Designing a nanobody against a bacterial sterol carrier protein

The target is a bacterial sterol carrier protein: MSFRVNNVEHYFNTLGDRFTREGSRGVHATYQFELEGSGTWHINISDGDFELHEGASELPTTTLKMKGEDYIKMVNGDLNGQMAFMTGKLKISGQIPMAMKLKSIFPQAEK

The starting binder is a nanobody, numbered sequentially rather than by an antibody scheme: QVQLVESGGGLVQPGGSLRLSCAASGFTFSSYRNLMMGWFRQAPGQGLEAVAAISAGGRFTYYADSVKGRFTISRDNSKNTLYLQMNSLRAEDTAVYYCAALRWGYDSSDGVDLYWGQGTLVTVSS

The two are predicted to dock like this:
Amino acid sequence: MSFRVNNVEHYFNTLGDRFTREGSRGVHATYQFELEGSGTWHINISDGDFELHEGASELPTTTLKMKGEDYIKMVNGDLNGQMAFMTGKLKISGQIPMAMKLKSIFPQAEK
Amino acid sequence: QVQLVESGGGLVQPGGSLRLSCAASGFTFSSYRNLMMGWFRQAPGQGLEAVAAISAGGRFTYYADSVKGRFTISRDNSKNTLYLQMNSLRAEDTAVYYCAALRWGYDSSDGVDLYWGQGTLVTVSS
């Protein structure tokens, strides 16, 4: 199973292939994604489980804002996420440390 | 233990200048080729915005469009200190400014070394 995706919809439709129970242990958070040109999504994480929803949450724990095309580069491993954050391509609001756990919950495509 | 401590914030009139400092301890800037240092800010009611960043060798710098030409990031490896020179300050520059240090590795066990300071308040007001 490939972790690489062609677009934002493909990424969210295949989240289950990336999700790791180990990486989500102890996580109780709502991750919001505001992807310019592709839409807004949110994911509820609850200790080993996730639920995907289209649209904005009323109370996200953290929000990631990025161009949709840059987000796809990031999840495909073509753009380092920490570098994207430090150079403003990825904007994060809310609980920043929680946003950093996404790499563990949904590993980047490196296979 | 890694620490980043910001200083130099305060109240300044529009058009004025401030120099922020971020003193690092628990690691040495020059020891890491994959270190990036940067400044972020958060205005009341807003998300965190990347303001400026600088690479380990200083060859790569980044500035947000809103601060280009007015702010200068620099680092002094001998003092283990990062700086942000802020000129021509505007009311919209009012925020808490945070220093950050990022080290990353080749896998997930190495790639999560992001350190933050506690922040320093900059207020630009008449």

Every structure and every change in binding described here is computed, not measured.

Problem 1. Binder Leu102, in CDR3, rests against Gln82 and Met86 on a target helix. How does p.Leu102Trp compare with the starting design?

Solution. The mutant scores below the start, which remains the running best. It has no reliable modelled position on the target, perhaps because the indole ring is too bulky for leucine's place.

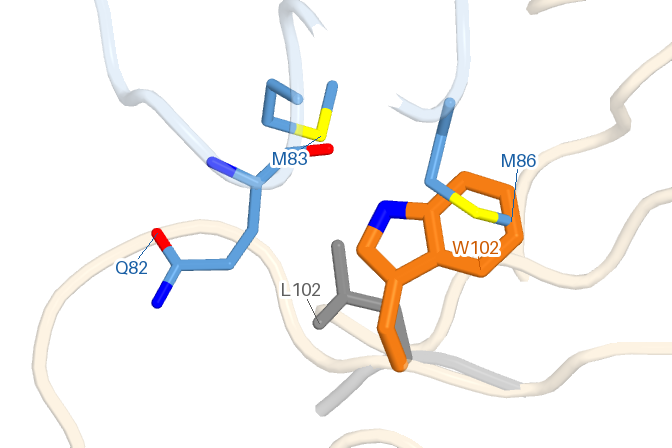
Binder p.Leu102Trp overlaid on the earlier pose, with the old side chain gray, the new one orange, and target Gln82, Met83 and Met86 blue. Throughout, dashed lines are the polar contacts of just the one model drawn; only those that persist from model to model count as bonds in the text.

Problem 2. Binder Ala100, also in CDR3, only grazes target Met86. What does p.Ala100Phe do?

Solution. Predicted binding is reduced, and alanine stays. The new contacts are uncertain, but a light touch need not mean there is room for a ring.

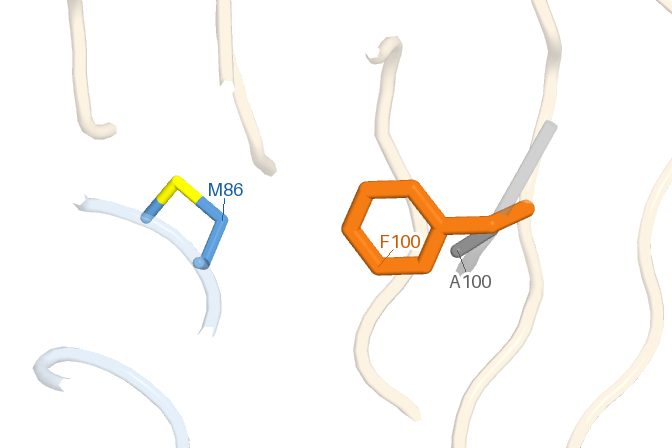
Binder p.Ala100Phe beside target Met86.

Problem 3. Binder Met36, in CDR1, lies against target Met83 and Met86. How does p.Met36Lys fare?

Solution. It is predicted to destabilize the complex and is dropped. No dependable binding geometry emerges. Placing a charge against nonpolar methionines is a likely cost.

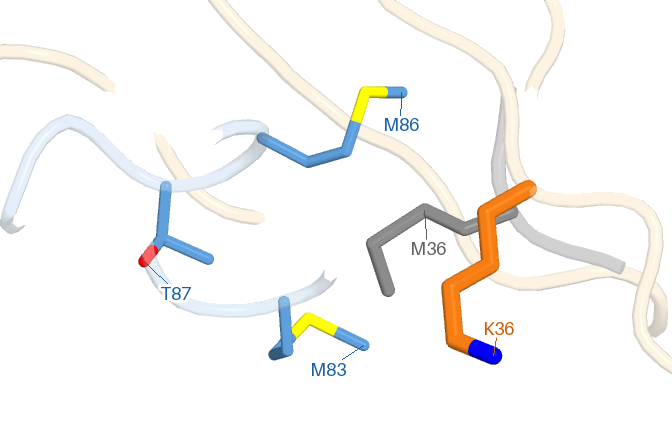
Binder p.Met36Lys near target Met83, Met86 and Thr87.

Problem 4. What follows from p.Ala100Trp, at the binder alanine that brushes target Met86?

Solution. The mutant is predicted to bind more weakly and is set aside. Its placement is unresolved, though the losses with both aromatic residues suggest that space here is limited.

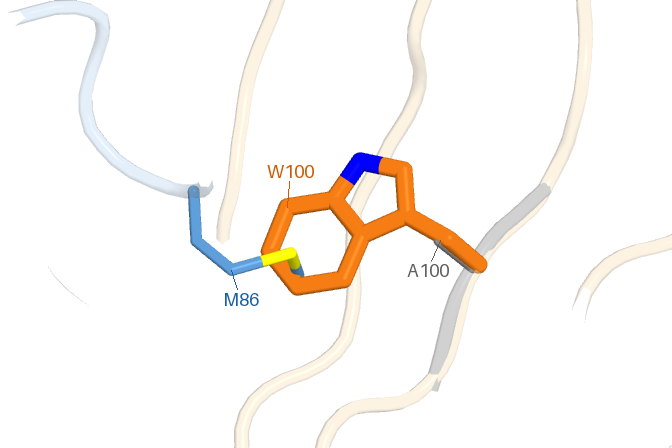
Binder p.Ala100Trp overlaid on the earlier pose, beside target Met86.

Problem 5. The substitution p.Leu102Gly removes the binder side chain that meets target Gln82 and Met86. What is the effect?

Solution. It scores below the running best, so leucine stays. The modelled complex is unreliable, but glycine probably gives up packing and loosens the loop. Together with the tryptophan result, this suggests that a medium size suits the position.

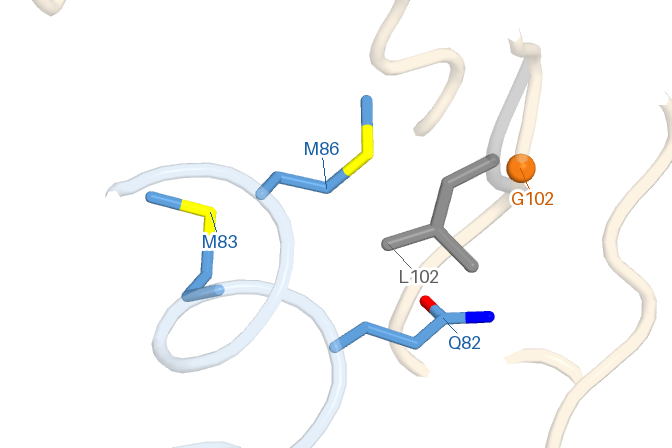
Binder p.Leu102Gly near target Gln82, Met83 and Met86.

Problem 6. Binder Ala53, in CDR2, makes only glancing contact with target Met86. How does p.Ala53Asp compare?

Solution. Predicted binding is reduced, and the substitution is discarded. No clear pose shows why, although a carboxylate beside methionine might lose water without gaining a polar partner.

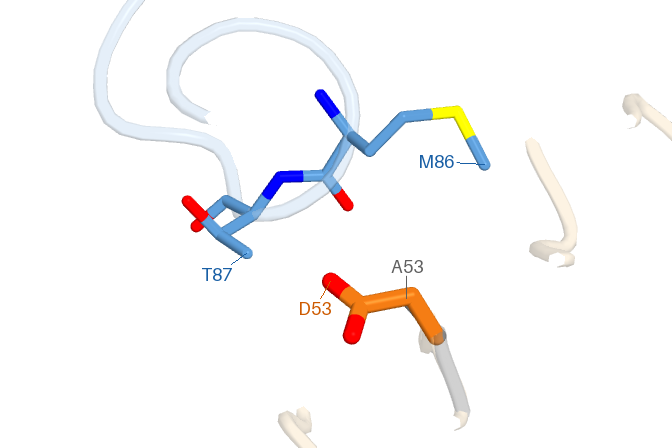
Binder p.Ala53Asp overlaid on the earlier pose, near target Met86 and Thr87.

Problem 7. What happens when p.Met36Arg replaces the binder methionine lying on target Met83 and Met86?

Solution. Weaker binding is predicted, and the running best stands. Arginine's contacts cannot be assigned, but like lysine it may be too polar for this patch.

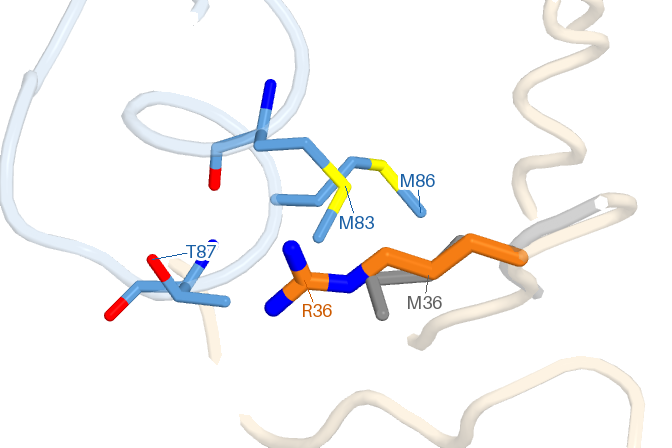
Binder p.Met36Arg overlaid on the earlier pose, near target Met83, Met86 and Thr87.

Problem 8. In the binder's CDR2, Ala53 skims target Met86, while Tyr62 leans on the target loop at Thr87 and Gly88. What do p.Ala53Glu and p.Tyr62Ser do together?

Solution. The pair is predicted to destabilize the complex, and neither is kept. The arrangement of the chains is uncertain. The added charge, the lost aromatic packing or both could be responsible.

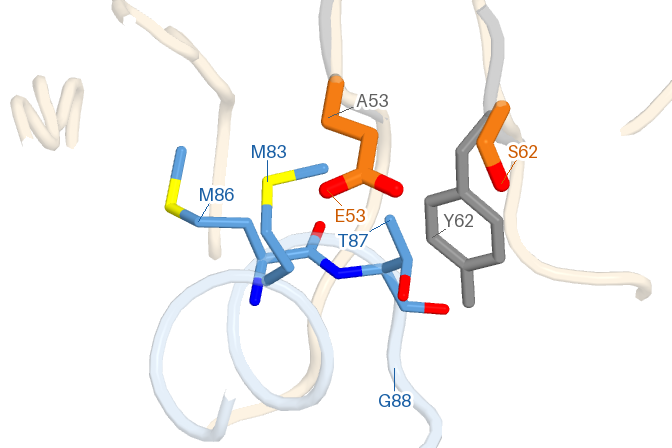
Binder p.Ala53Glu and p.Tyr62Ser overlaid on the earlier pose, near target Met83, Met86, Thr87 and Gly88.

Problem 9. The substitution p.Met36Val keeps a nonpolar residue where the binder touches target Met83 and Met86. How does it fare?

Solution. This mutant scores below the running best, which is still the starting design. It yields no trustworthy pose. Being nonpolar is apparently not enough, and valine's short, branched shape may fit poorly.

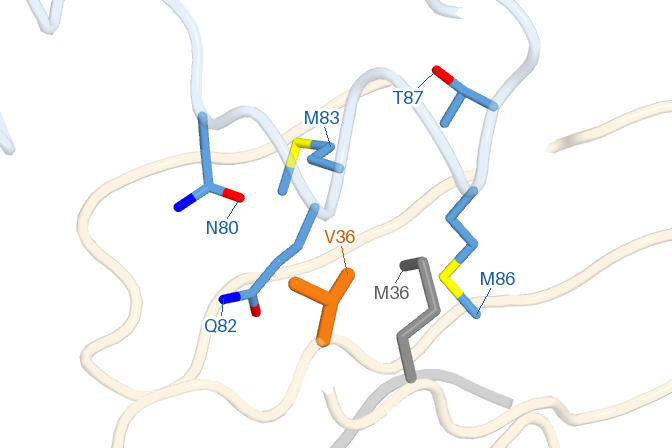
Binder p.Met36Val near target Asn80, Gln82, Met83, Met86 and Thr87.

Problem 10. Binder Met36 contacts target Met83 and Met86, and binder Trp104, in CDR3, also lies on Met83. What comes of combining p.Met36Pro and p.Trp104Pro?

Solution. Predicted binding is improved, and the double mutant becomes the running best. The nanobody shifts on the target. Its Pro36 touches target Met83, while Pro104 has no consistent partner. Binder Leu102 trades target Met86 for Met83, the backbone of binder Arg103 gains a hydrogen bond to target Gln82, and binder Val112 reaches target Phe85. Proline restricts the backbone, so reshaped loops may explain the gain, but neither substitution can be credited alone.

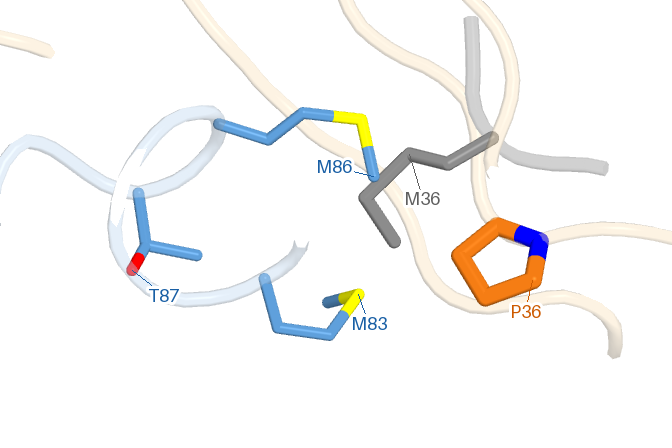
Binder p.Met36Pro near target Met83, Met86 and Thr87.

Problem 11. Binder Asp110, in CDR3, sits against target Lys103 and hydrogen bonds to its backbone. What does p.Asp110Ile do?

Solution. The mutant is predicted to bind more tightly, so Ile110 joins the prolines in the running best. It leaves target Lys103 and meets Leu64 on a target strand. Covering nonpolar surface plausibly outweighs the lost hydrogen bond, which water can replace.

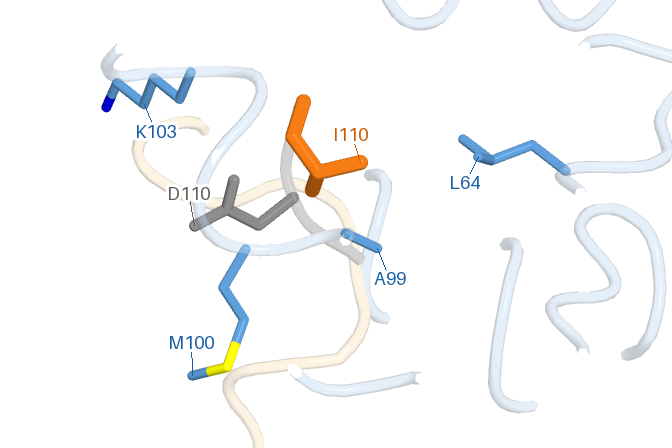
Binder p.Asp110Ile near target Leu64, Ala99, Met100 and Lys103.

Problem 12. Binder Gly38, in CDR1, scarcely reaches target Met86. How does p.Gly38Ile compare?

Solution. It scores far below the running best, and glycine stays. The binder cannot be placed with confidence. A branched side chain where there was none may crowd target Met86 or the nanobody's own neighboring residues.

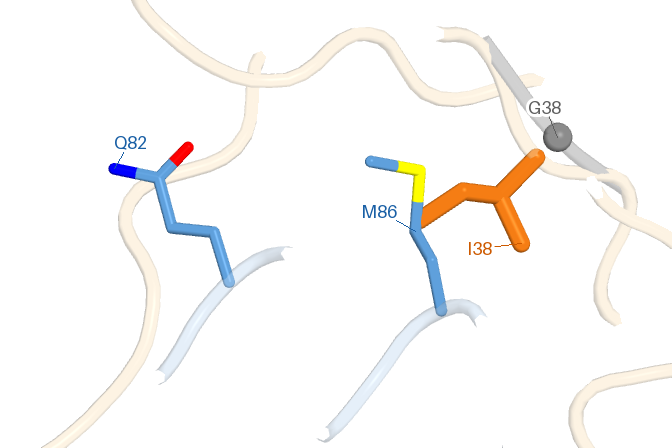
Binder p.Gly38Ile overlaid on the earlier pose, near target Gln82 and Met86.

Problem 13. Binder Arg103 bonds through its backbone to target Gln82, and binder Ile110 touches target Leu64. What is the joint effect of p.Arg103Leu and p.Ile110Ser?

Solution. Predicted binding is greatly reduced, and both are dropped. No convincing complex is modelled. Serine may forfeit isoleucine's nonpolar contact, but its effect cannot be separated from that of the leucine.

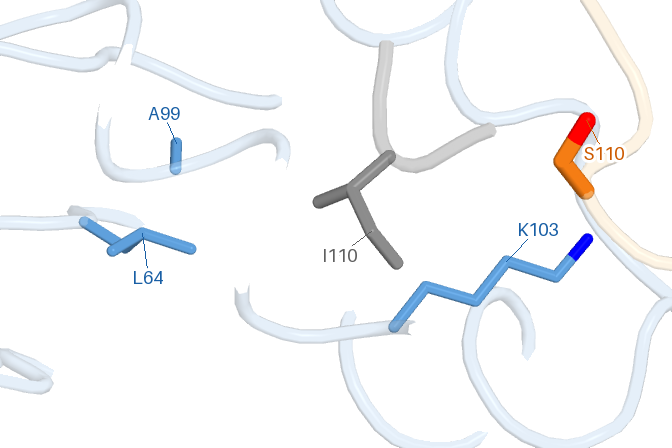
Binder p.Ile110Ser overlaid on the earlier pose, near target Leu64, Ala99 and Lys103.

Problem 14. Binder Leu114, in CDR3, nestles against target Gln82, Phe85 and Met86. What follows from p.Leu114Phe?

Solution. It is predicted to destabilize the complex severely, so leucine stays. Phenylalanine touches the same residues, and binder Tyr106 and Ile110 gain contacts with target Gln82 and Met74, respectively. However, binder Arg103 loses its hydrogen bond to target Gln82, and binder Val112 parts from target Ile92. The larger ring may push CDR3 away from these more useful interactions.

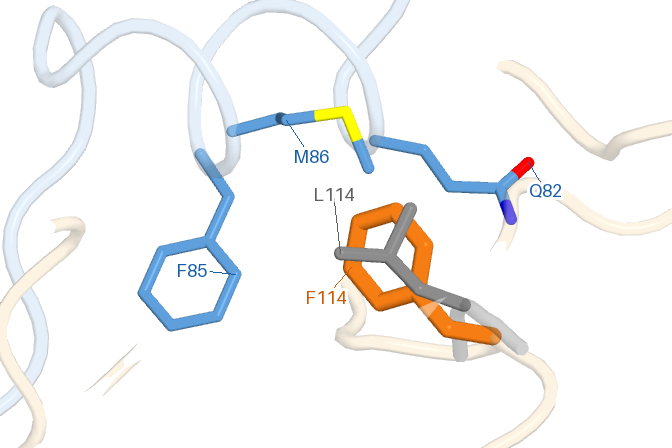
Binder p.Leu114Phe near target Gln82, Phe85 and Met86.

Problem 15. The backbone of binder Arg103 hydrogen bonds to target Gln82. What does p.Arg103Asn do?

Solution. Predicted binding is essentially unchanged, and the running best keeps arginine. Asparagine makes the same bond, probably because a main-chain interaction does not need arginine's length or charge.

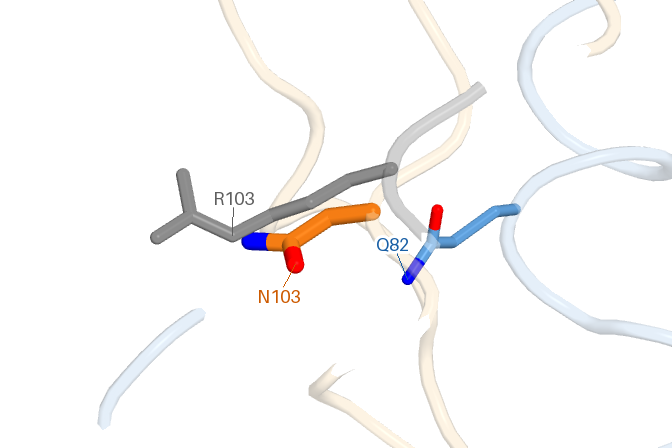
Binder p.Arg103Asn beside target Gln82.

Problem 16. Binder Pro36 rests on target Met83. How does p.Pro36Ile fare?

Solution. The mutant is predicted to bind far more weakly, and proline is retained. Isoleucine's contacts are unresolved. Since binder Pro104 is present in both designs, Pro36 appears to matter in its own right, perhaps through a compact shape or backbone restraint that the other residues tried there lack.

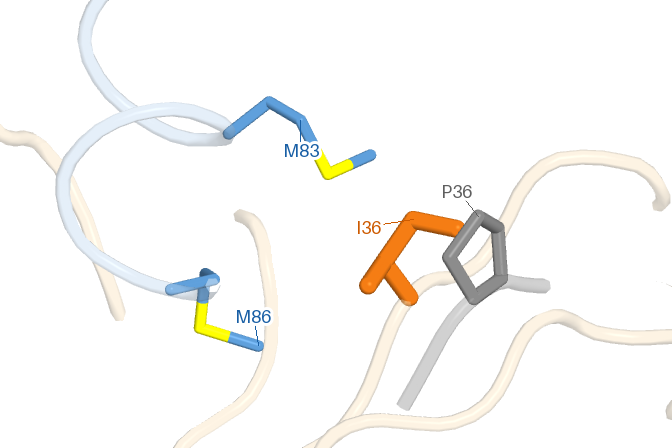
Binder p.Pro36Ile near target Met83 and Met86.

Problem 17. Binder Val112, in CDR3, touches target Phe85, Ile92, Ile96 and Met100. What is the effect of p.Val112Phe?

Solution. The mutant scores above the running best and takes its place. The ring keeps target Phe85, Ile92 and Met100, leaves Ile96, and adds target Leu64, Gly81, Leu90, Ala99 and Leu102. Elsewhere, binder Ala50 loses touch with target Met86. Phenylalanine seems to fill a hydrophobic pocket that valine only begins to enter.

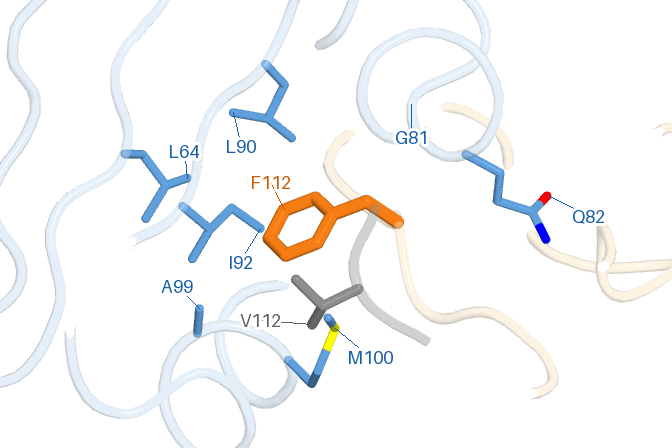
Binder p.Val112Phe, with the old binder overlaid on the new pose, among target Leu64, Gly81, Gln82, Leu90, Ile92, Ala99 and Met100.

Problem 18. Binder Ser109, in CDR3, contacts Gln108 in a target loop. How does p.Ser109Thr compare?

Solution. Predicted binding is reduced, and serine stays. Threonine still touches target Gln108. Binder Ala50 regains target Met86 and binder Asp113 forms a salt bridge with target Lys103, while binder Phe112 loses target Gly81. These mixed changes do not clearly explain the result.

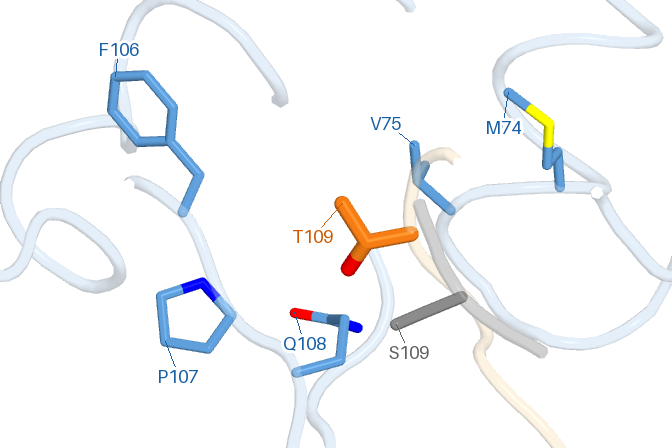
Binder p.Ser109Thr near target Met74, Val75, Phe106, Pro107 and Gln108.

The overall best design carries p.Met36Pro, p.Trp104Pro, p.Asp110Ile and p.Val112Phe. It scores far above the start, and its interface is predicted with moderate confidence.

Its sequence is: QVQLVESGGGLVQPGGSLRLSCAASGFTFSSYRNLPMGWFRQAPGQGLEAVAAISAGGRFTYYADSVKGRFTISRDNSKNTLYLQMNSLRAEDTAVYYCAALRPGYDSSIGFDLYWGQGTLVTVSS

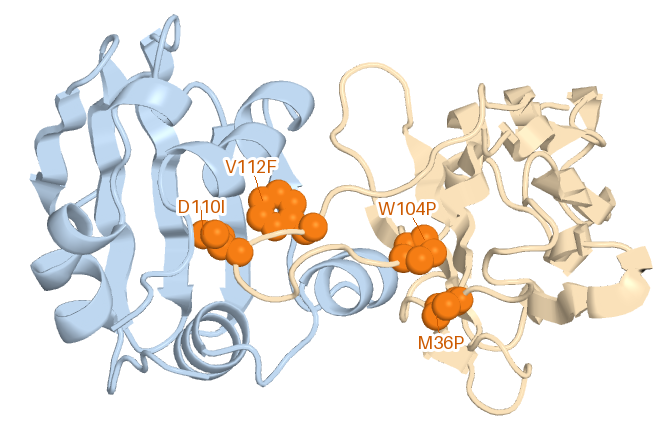
The whole final complex, with the target pale blue, the binder pale orange and side chains that differ from the start as orange spheres.

Against this target, the predictions favor a mostly nonpolar binder surface fitted to the helix bearing Gln82, Met83, Phe85 and Met86. Binder Pro36, Phe40, Ala53, Leu102, Tyr106, Leu114 and Trp116 cover that helix. Hydrogen bonds run from the backbones of binder Arg103 and Asp113 to target Gln82, and from binder Tyr62 to the backbone of target Thr87. The neighboring hydrophobic pocket favors an aromatic ring at binder position 112, with isoleucine preferred to aspartate at 110, where it touches target Leu102 in the final model.

Elsewhere on the binder, the predictions favor proline at 36, tested only alongside proline at 104, as well as leucine at 102 and 114, serine at 109, and the original small residues at 38, 53 and 100. Position 103 accepts either arginine or asparagine. They disfavor positively charged or beta-branched residues at 36, acidic residues at 53, added bulk at 38, 100, 102 or 114, and removal of the side chain at 102. Extra size is expected to help where the target offers a pocket, and to hurt where the binder already lies close against the helix.